# Substitutions in a minibinder against a TetR family transcriptional regulator

A lone tryptophan marked the binding site on the target, a TetR family transcriptional regulator. It lay on a largely helical surface rich in methionine, leucine and alanine, interspersed with polar and charged residues.

Target sequence: MEGFGGLFGDPEDLQKRMMEFAEQMQGQQKLAWADNAIGLAVQMTVAAISRVNVQGNAEEQAQQIRSLMATVFPEAVTLVREARQGLG

The binder was a 91-residue minibinder with three helices.

Starting sequence: MLDFIERQLDRIVDNARALVRLTRRMAERFPGNPALRRVADDFERGRARFALRRVRAARREIARIRAGGRPPTERELMRLLRELMRLFRLV

The predicted pose of the binder on its target:
Amino acid sequence: MEGFGGLFGDPEDLQKRMMEFAEQMQGQQKLAWADNAIGLAVQMTVAAISRVNVQGNAEEQAQQIRSLMATVFPEAVTLVREARQGLG
Amino acid sequence: MLDFIERQLDRIVDNARALVRLTRRMAERFPGNPALRRVADDFERGRARFALRRVRAARREIARIRAGGRPPTERELMRLLRELMRLFRLV
Repeated sequence: MEGFGGLFGDPEDLQKRMMEFAEQMQGQQKLAWADNAIGLAVQMTVAAISRVNVQGNAEEQAQQIRSLMATVFPEAVTLVREARQGLG
Repeated sequence: MLDFIERQLDRIVDNARALVRLTRRMAERFPGNPALRRVADDFERGRARFALRRVRAARREIARIRAGGRPPTERELMRLLRELMRLFRLV
């Protein structure tokens, strides 16, 4: 096909530009997927804490929340790690 | 280029499915906490389902382009690449 390649000149130049854009997108994809997994982990941790009725003074309440986080947060970290490993 | 885009769509599907499984597994480890199940369900029915619908639409677009028997235009490629960017942020 004799087409309009005038602005770009050469189909090979267009293909090269698109591949360079695609490579930049792969870098952005890794960052976005890590952020998404971390965001889900945070959402689940907050949801877990929000259902707990803590009692006592401020120090006692802080200790109860800390204990819950020590139980829930390792599971959230596992979620992030497995998601990142499964994405290749 | 279309092959590259299809490979990225496959990775998006894999990521969405992995996140659904992992959030569901976490909710199941704490069954007395219904808020965790709600987060997992909301992700699956919301962001993940929406992303998978958009992947199917993008796959149909690629199929139409291939059926046309011509190479994709720059406009078509850029539209698909911008869609990939949106999908990366979604799941």

All structures and outcomes were computed predictions, not measurements. Each mutant was compared with the reference, meaning the best design up to that point, and every substitution was made in the binder.

## 1. D14E

With D14E in place, the binder was predicted to match the starting design, which remained the reference. Neither acid made a consistent target contact from this helix 1 position, which probably explained the tolerance. Elsewhere, binder M26 lost its packing against target E75.

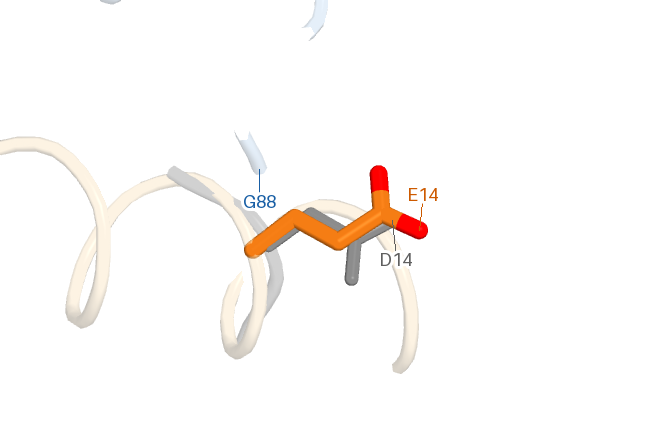
D14E and target G88, with the old side chain in gray, the new one in orange and the target in blue. Throughout, dashed lines are the polar contacts of just the one model drawn; the discussion ignores those that don't recur across predictions.

## 2. L19F

Mutant L19F preserved predicted binding and was not carried forward. The helix 1 leucine rested on target A37 and L40, while phenylalanine also reached N36, L79 and A83. This mostly nonpolar patch apparently had room for a ring, but the broader contact brought no advantage.

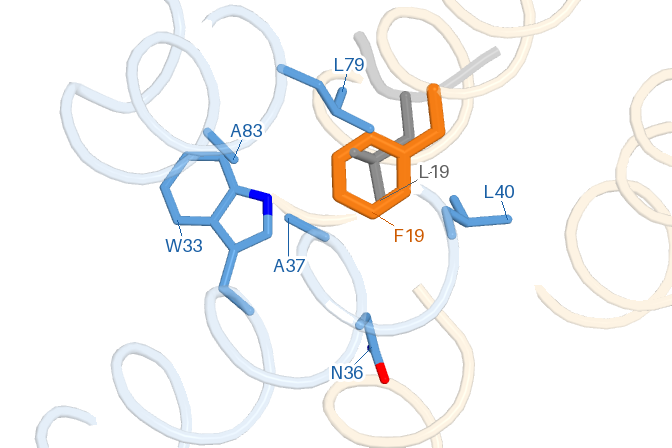
L19F with target W33, N36, A37, L40, L79 and A83.

## 3. L19I

Once L19I was introduced, the modelled interaction weakened, so leucine stayed. Whereas leucine had lain against target A37 and L40, this mutant could not be placed reliably. Isoleucine has the same size but branches closer to the backbone, suggesting that shape or helix preference mattered.

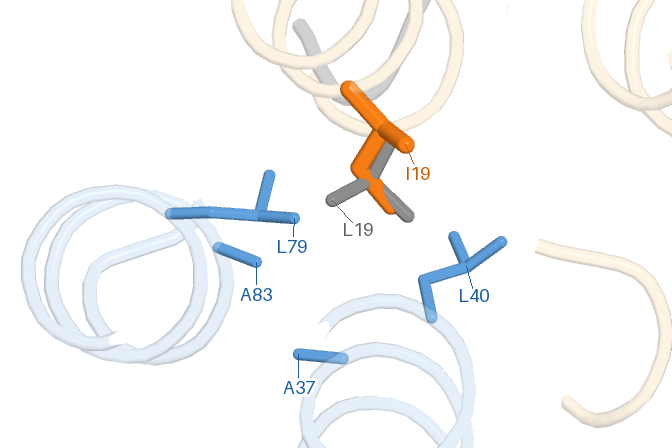
L19I with target A37, L40, L79 and A83.

## 4. F88L

F88L was computed to give a probably worse binder and was discarded. The helix 3 phenylalanine had covered target M25 and Q29, but with leucine the complex had no dependable geometry. The broad aromatic face may have supported these flexible side chains better.

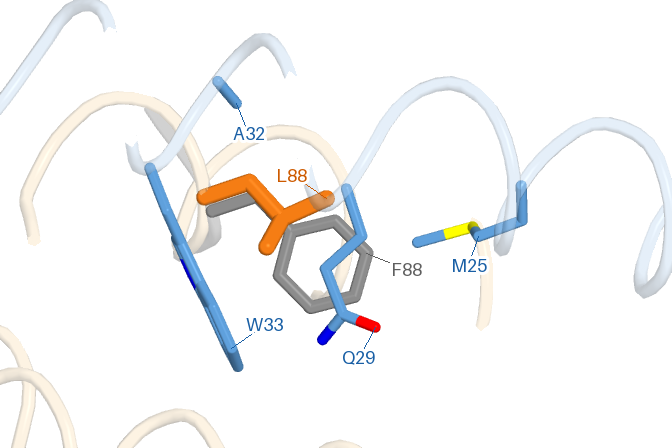
F88L with target M25, Q29, A32 and W33.

## 5. Q8R

The predicted effect of Q8R was to improve binding, and this mutant became the reference. The helix 1 glutamine had only grazed target Q26. Arginine packed against it and hydrogen-bonded to target Q29, including through backbone, so its reach and donor groups plausibly suited this amide-rich patch.

Elsewhere, binder F4 gained contact with target M25, while binder M1, E74 and L77 lost contact with target M19, L14 and M18, respectively.

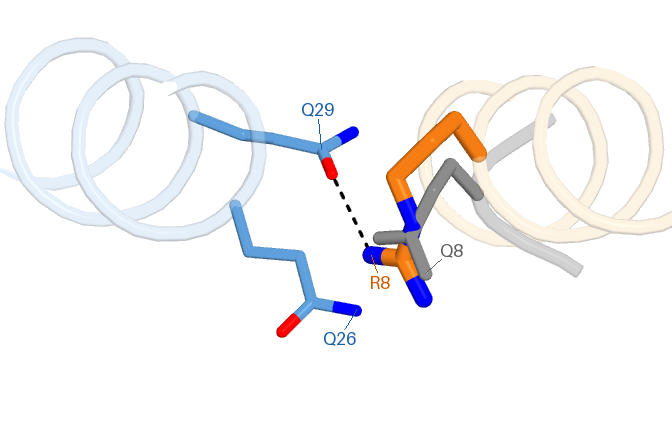
Q8R with target Q26 and Q29.

## 6. V39F

V39F appeared to improve modelled binding and joined Q8R in the reference. The helix 2 valine had touched target Q43 and M44; phenylalanine kept both and extended to L40, probably covering more of this hydrophobic surface. Binder L22 also gained contact with target M44, while binder T23 lost target L40.

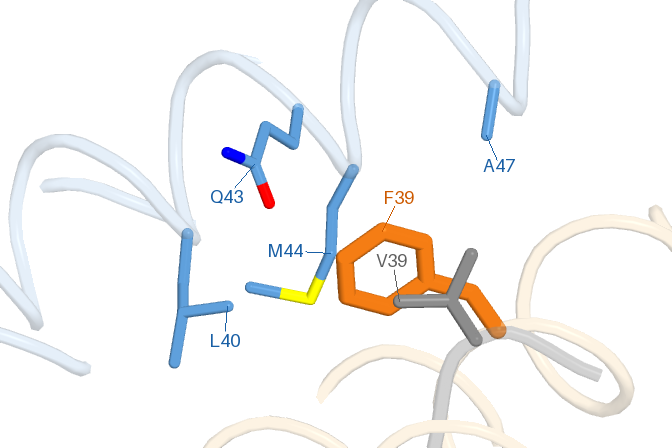
V39F with target L40, Q43, M44 and A47.

## 7. T23A

With T23A in place, the binder was predicted to underperform the reference, and threonine was retained. Both residues met target M44 from helix 1, but neighboring binder L22 lost its own contact with that methionine. The smaller alanine may have loosened the local packing.

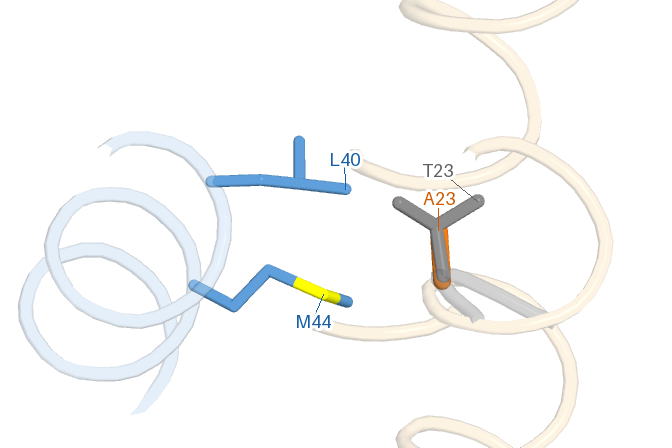
T23A with target L40 and M44.

## 8. F43T

Mutant F43T showed greatly diminished predicted binding and was dropped. The helix 2 phenylalanine had leaned on target L40, whereas the mutant yielded no trustworthy bound arrangement. A small, polar threonine presumably could not replace the ring's hydrophobic cover.

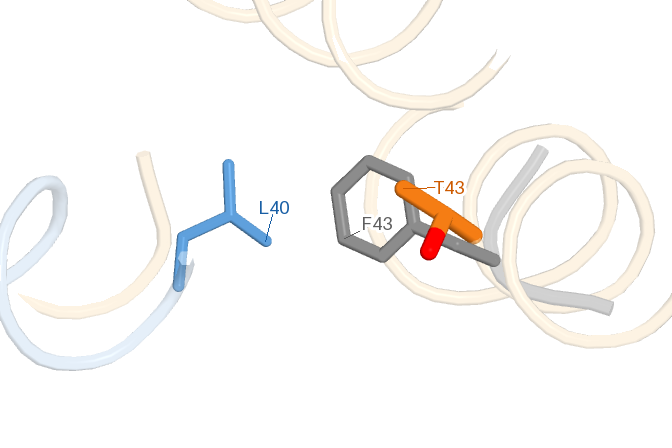
F43T with target L40.

## 9. M26L

Once M26L was introduced, the computed interaction strengthened, and the reference became Q8R+V39F+M26L. Both helix 1 residues contacted target M44, E75, A76 and L79, so the less flexible leucine may simply have fitted the same site better.

Binder A18 also gained target W33, binder L22 shifted from target M44 to A37, and binder A35 lost target R51.

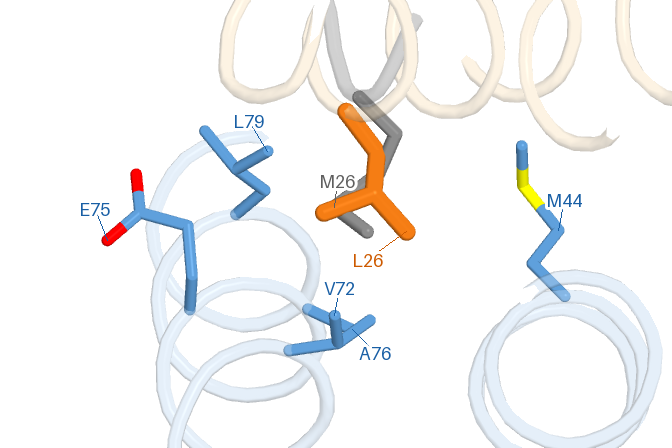
M26L with target M44, V72, E75, A76 and L79.

## 10. L19M

L19M gave a probably worse binder in the prediction and was not kept. Methionine retained leucine's contacts with target W33, A37 and L40 and added N36. However, binder A18 lost target W33, and binder L22 lost target A37 and L79. The longer, unbranched chain seemed to unsettle its neighbors.

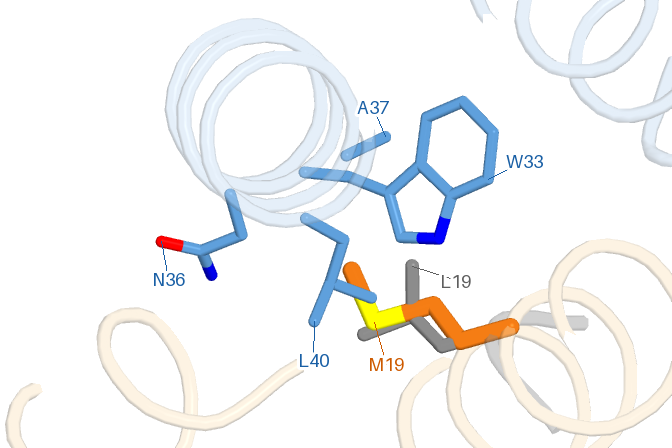
L19M with target W33, N36, A37 and L40.

## 11. E74W

E74W did essentially nothing to predicted binding, and the reference stood. Neither glutamate nor tryptophan engaged the target consistently from this helix 3 position, so the added hydrophobic surface apparently found no partner.

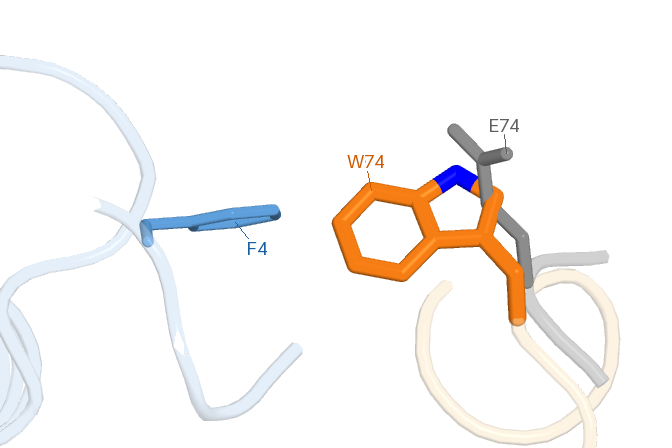
E74W with target F4.

## 12. E74F

E74F appeared to have no effect on modelled binding and was not adopted. Like glutamate, phenylalanine formed no lasting target contact, again suggesting that this position lay outside the reference's interface.

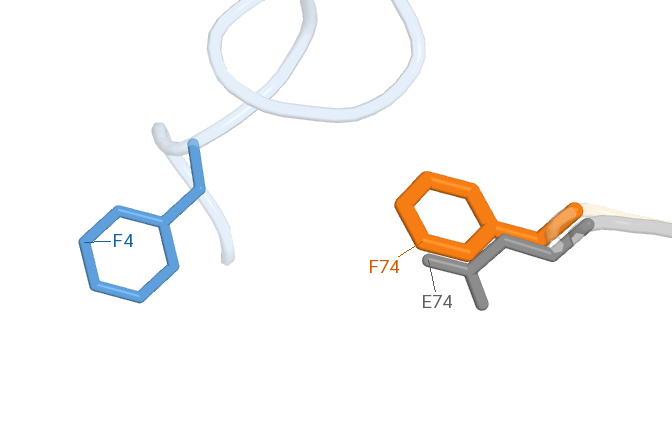
E74F with target F4.

## 13. L26F

With L26F in place, the binder was predicted to fall far below the reference, which kept leucine. The ring retained target M44, A76 and L79 but exchanged E75 for V72, and binder A35 regained target R51. These modest changes hardly explained so large a loss, though a flat, bulky ring may have fitted less well than either aliphatic chain.

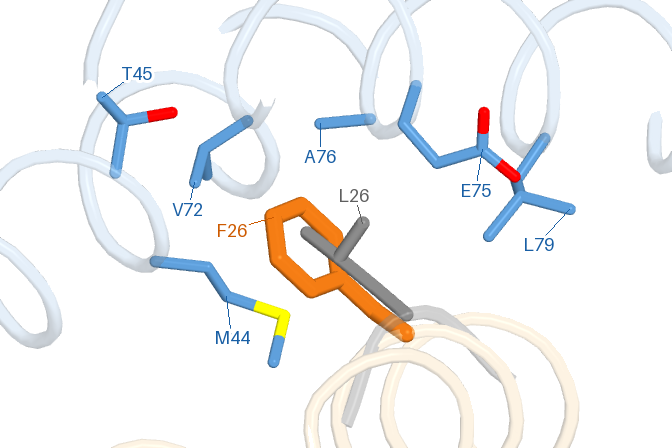
L26F with target M44, T45, V72, E75, A76 and L79.

## 14. R29D

Mutant R29D had sharply diminished predicted binding and was rejected. The helix 1 arginine had lain against target E75 and formed a salt bridge with it; with aspartate, the binder's placement was uncertain. A short acidic side chain could not make that bridge and would be expected to repel the glutamate.

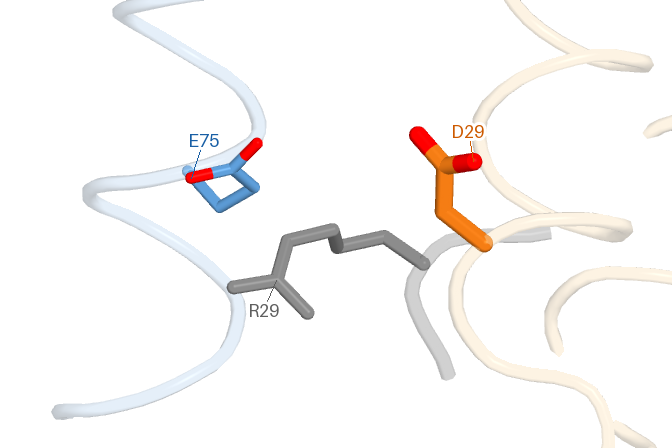
R29D laid onto the reference pose, with target E75.

## 15. F39M

Once F39M was introduced, the modelled interaction weakened greatly, so phenylalanine remained. Methionine held target Q43 and M44 but traded L40 for A47. Among other shifts, binder L26 and N33 lost packing against target E75 and A48, respectively. Binder T23 regained target L40, apparently without compensating for the missing ring.

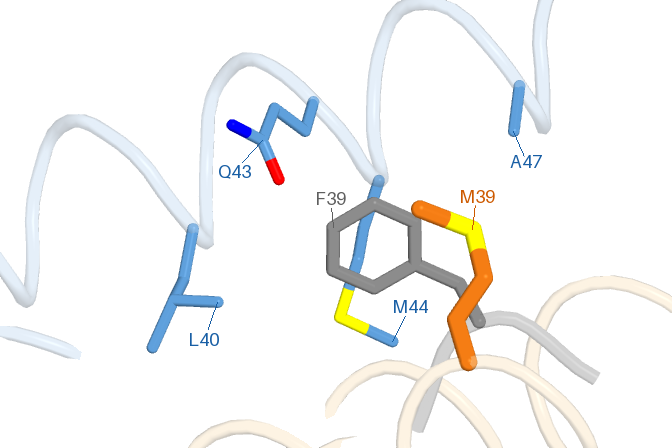
F39M with target L40, Q43, M44 and A47.

## 16. F39V

The reversion F39V was computed to give a probably worse binder and was set aside. Valine kept target Q43 and M44 but, like methionine, missed L40. Binder T23 and A35 recovered contacts, while binder M1 and L22 lost some. The result supported the inference that the ring's reach to target L40 mattered.

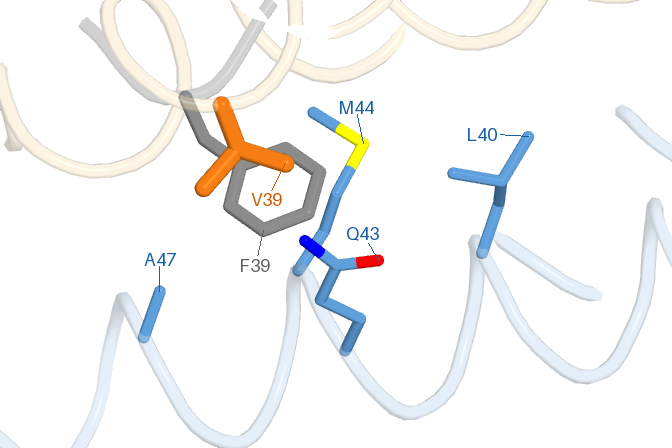
F39V with target L40, Q43, M44 and A47.

## 17. L19I

The predicted effect of L19I, now in the Q8R+V39F+M26L background, was to reduce binding severely, and leucine again stayed. Its contacts with target W33, A37 and L40 gave way to a poorly defined complex. Branching next to the backbone thus seemed unfavorable here in both backgrounds.

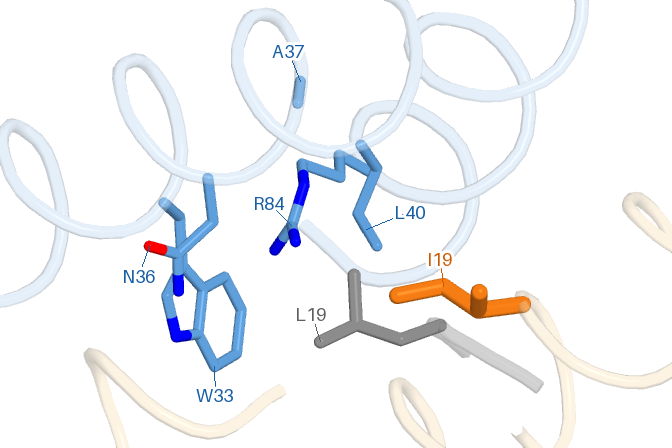
L19I with target W33, N36, A37, L40 and R84.

## 18. F30Y

F30Y appeared to impair computed binding greatly and was discarded. In the loop after helix 1, tyrosine kept phenylalanine's contacts with target T71, V72 and E75 and added a hydrogen bond to the T71 backbone. Binder A18 and L22, however, lost target W33 and A37, respectively. Accommodating the hydroxyl may have cost more than the new bond returned.

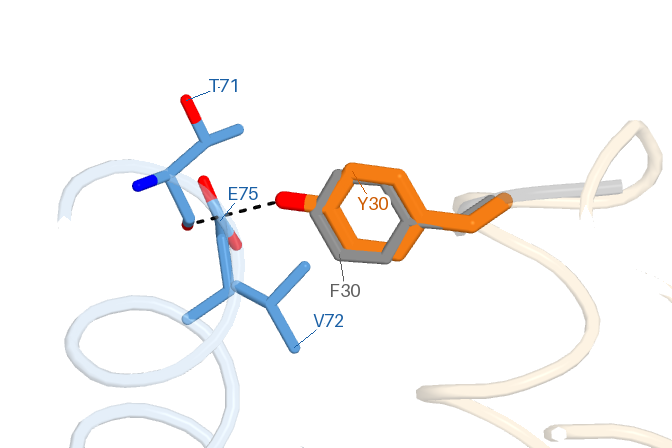
F30Y with target T71, V72 and E75.

## 19. L19E

With L19E in place, the binder was predicted to underperform the reference by a wide margin, and the substitution was not kept. No reliable binding mode emerged. Taking leucine's place against target W33, A37 and L40 would probably have buried a charge among nonpolar side chains.

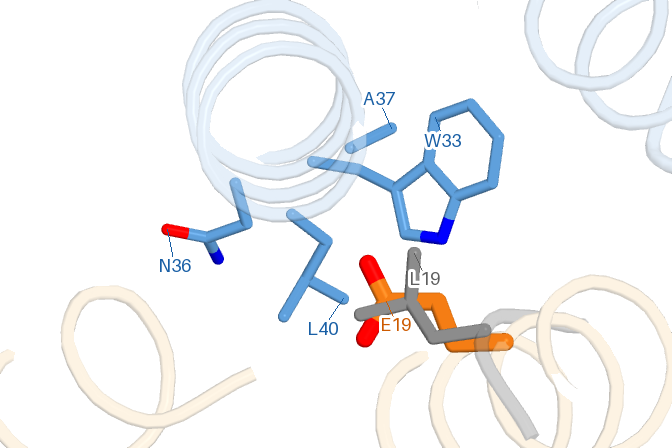
L19E laid onto the reference pose, with target W33, N36, A37 and L40.

## The resulting design and the target's preferences

The best design overall was Q8R+V39F+M26L. It was predicted to bind far better than the starting design, with a confidently modelled interface.

Final sequence: MLDFIERRLDRIVDNARALVRLTRRLAERFPGNPALRRFADDFERGRARFALRRVRAARREIARIRAGGRPPTERELMRLLRELMRLFRLV

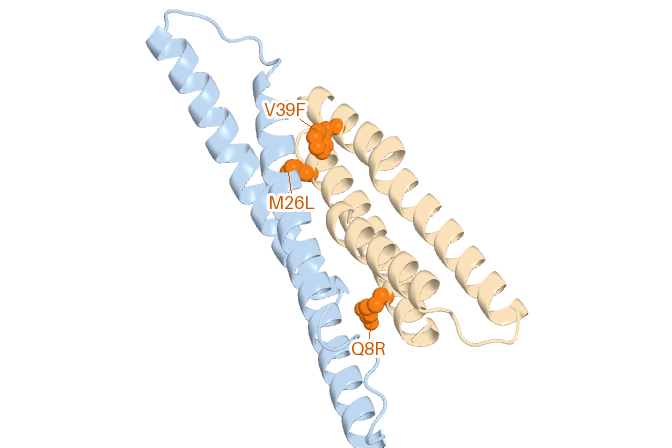
The whole final complex, with the target in pale blue, the binder in pale orange and the Q8R+V39F+M26L side chains as orange spheres.

The predictions favored a closely fitted hydrophobic face on binder helices 1 and 2. Position 19 suited leucine against target W33, A37 and L40, although phenylalanine was tolerated in the starting design. Position 26 suited leucine against target M44, A76 and L79, and threonine was preferred to alanine at 23, beside target M44. Phenylalanine was favored at binder positions 39 and 43 over target L40, at 30 against target T71 and V72, and at 88 against target M25 and Q29.

Around this face, the predictions favored arginine at binder position 8, hydrogen-bonding to target Q29, and at 29, pairing with target E75. Substitutions at the noncontacting positions 14 and 74 offered nothing. The changes predicted to be worth avoiding in the binder were acids at 19 or 29, isoleucine or methionine at 19, phenylalanine at 26, an added hydroxyl at 30, and loss of the ring at 39, 43 or 88.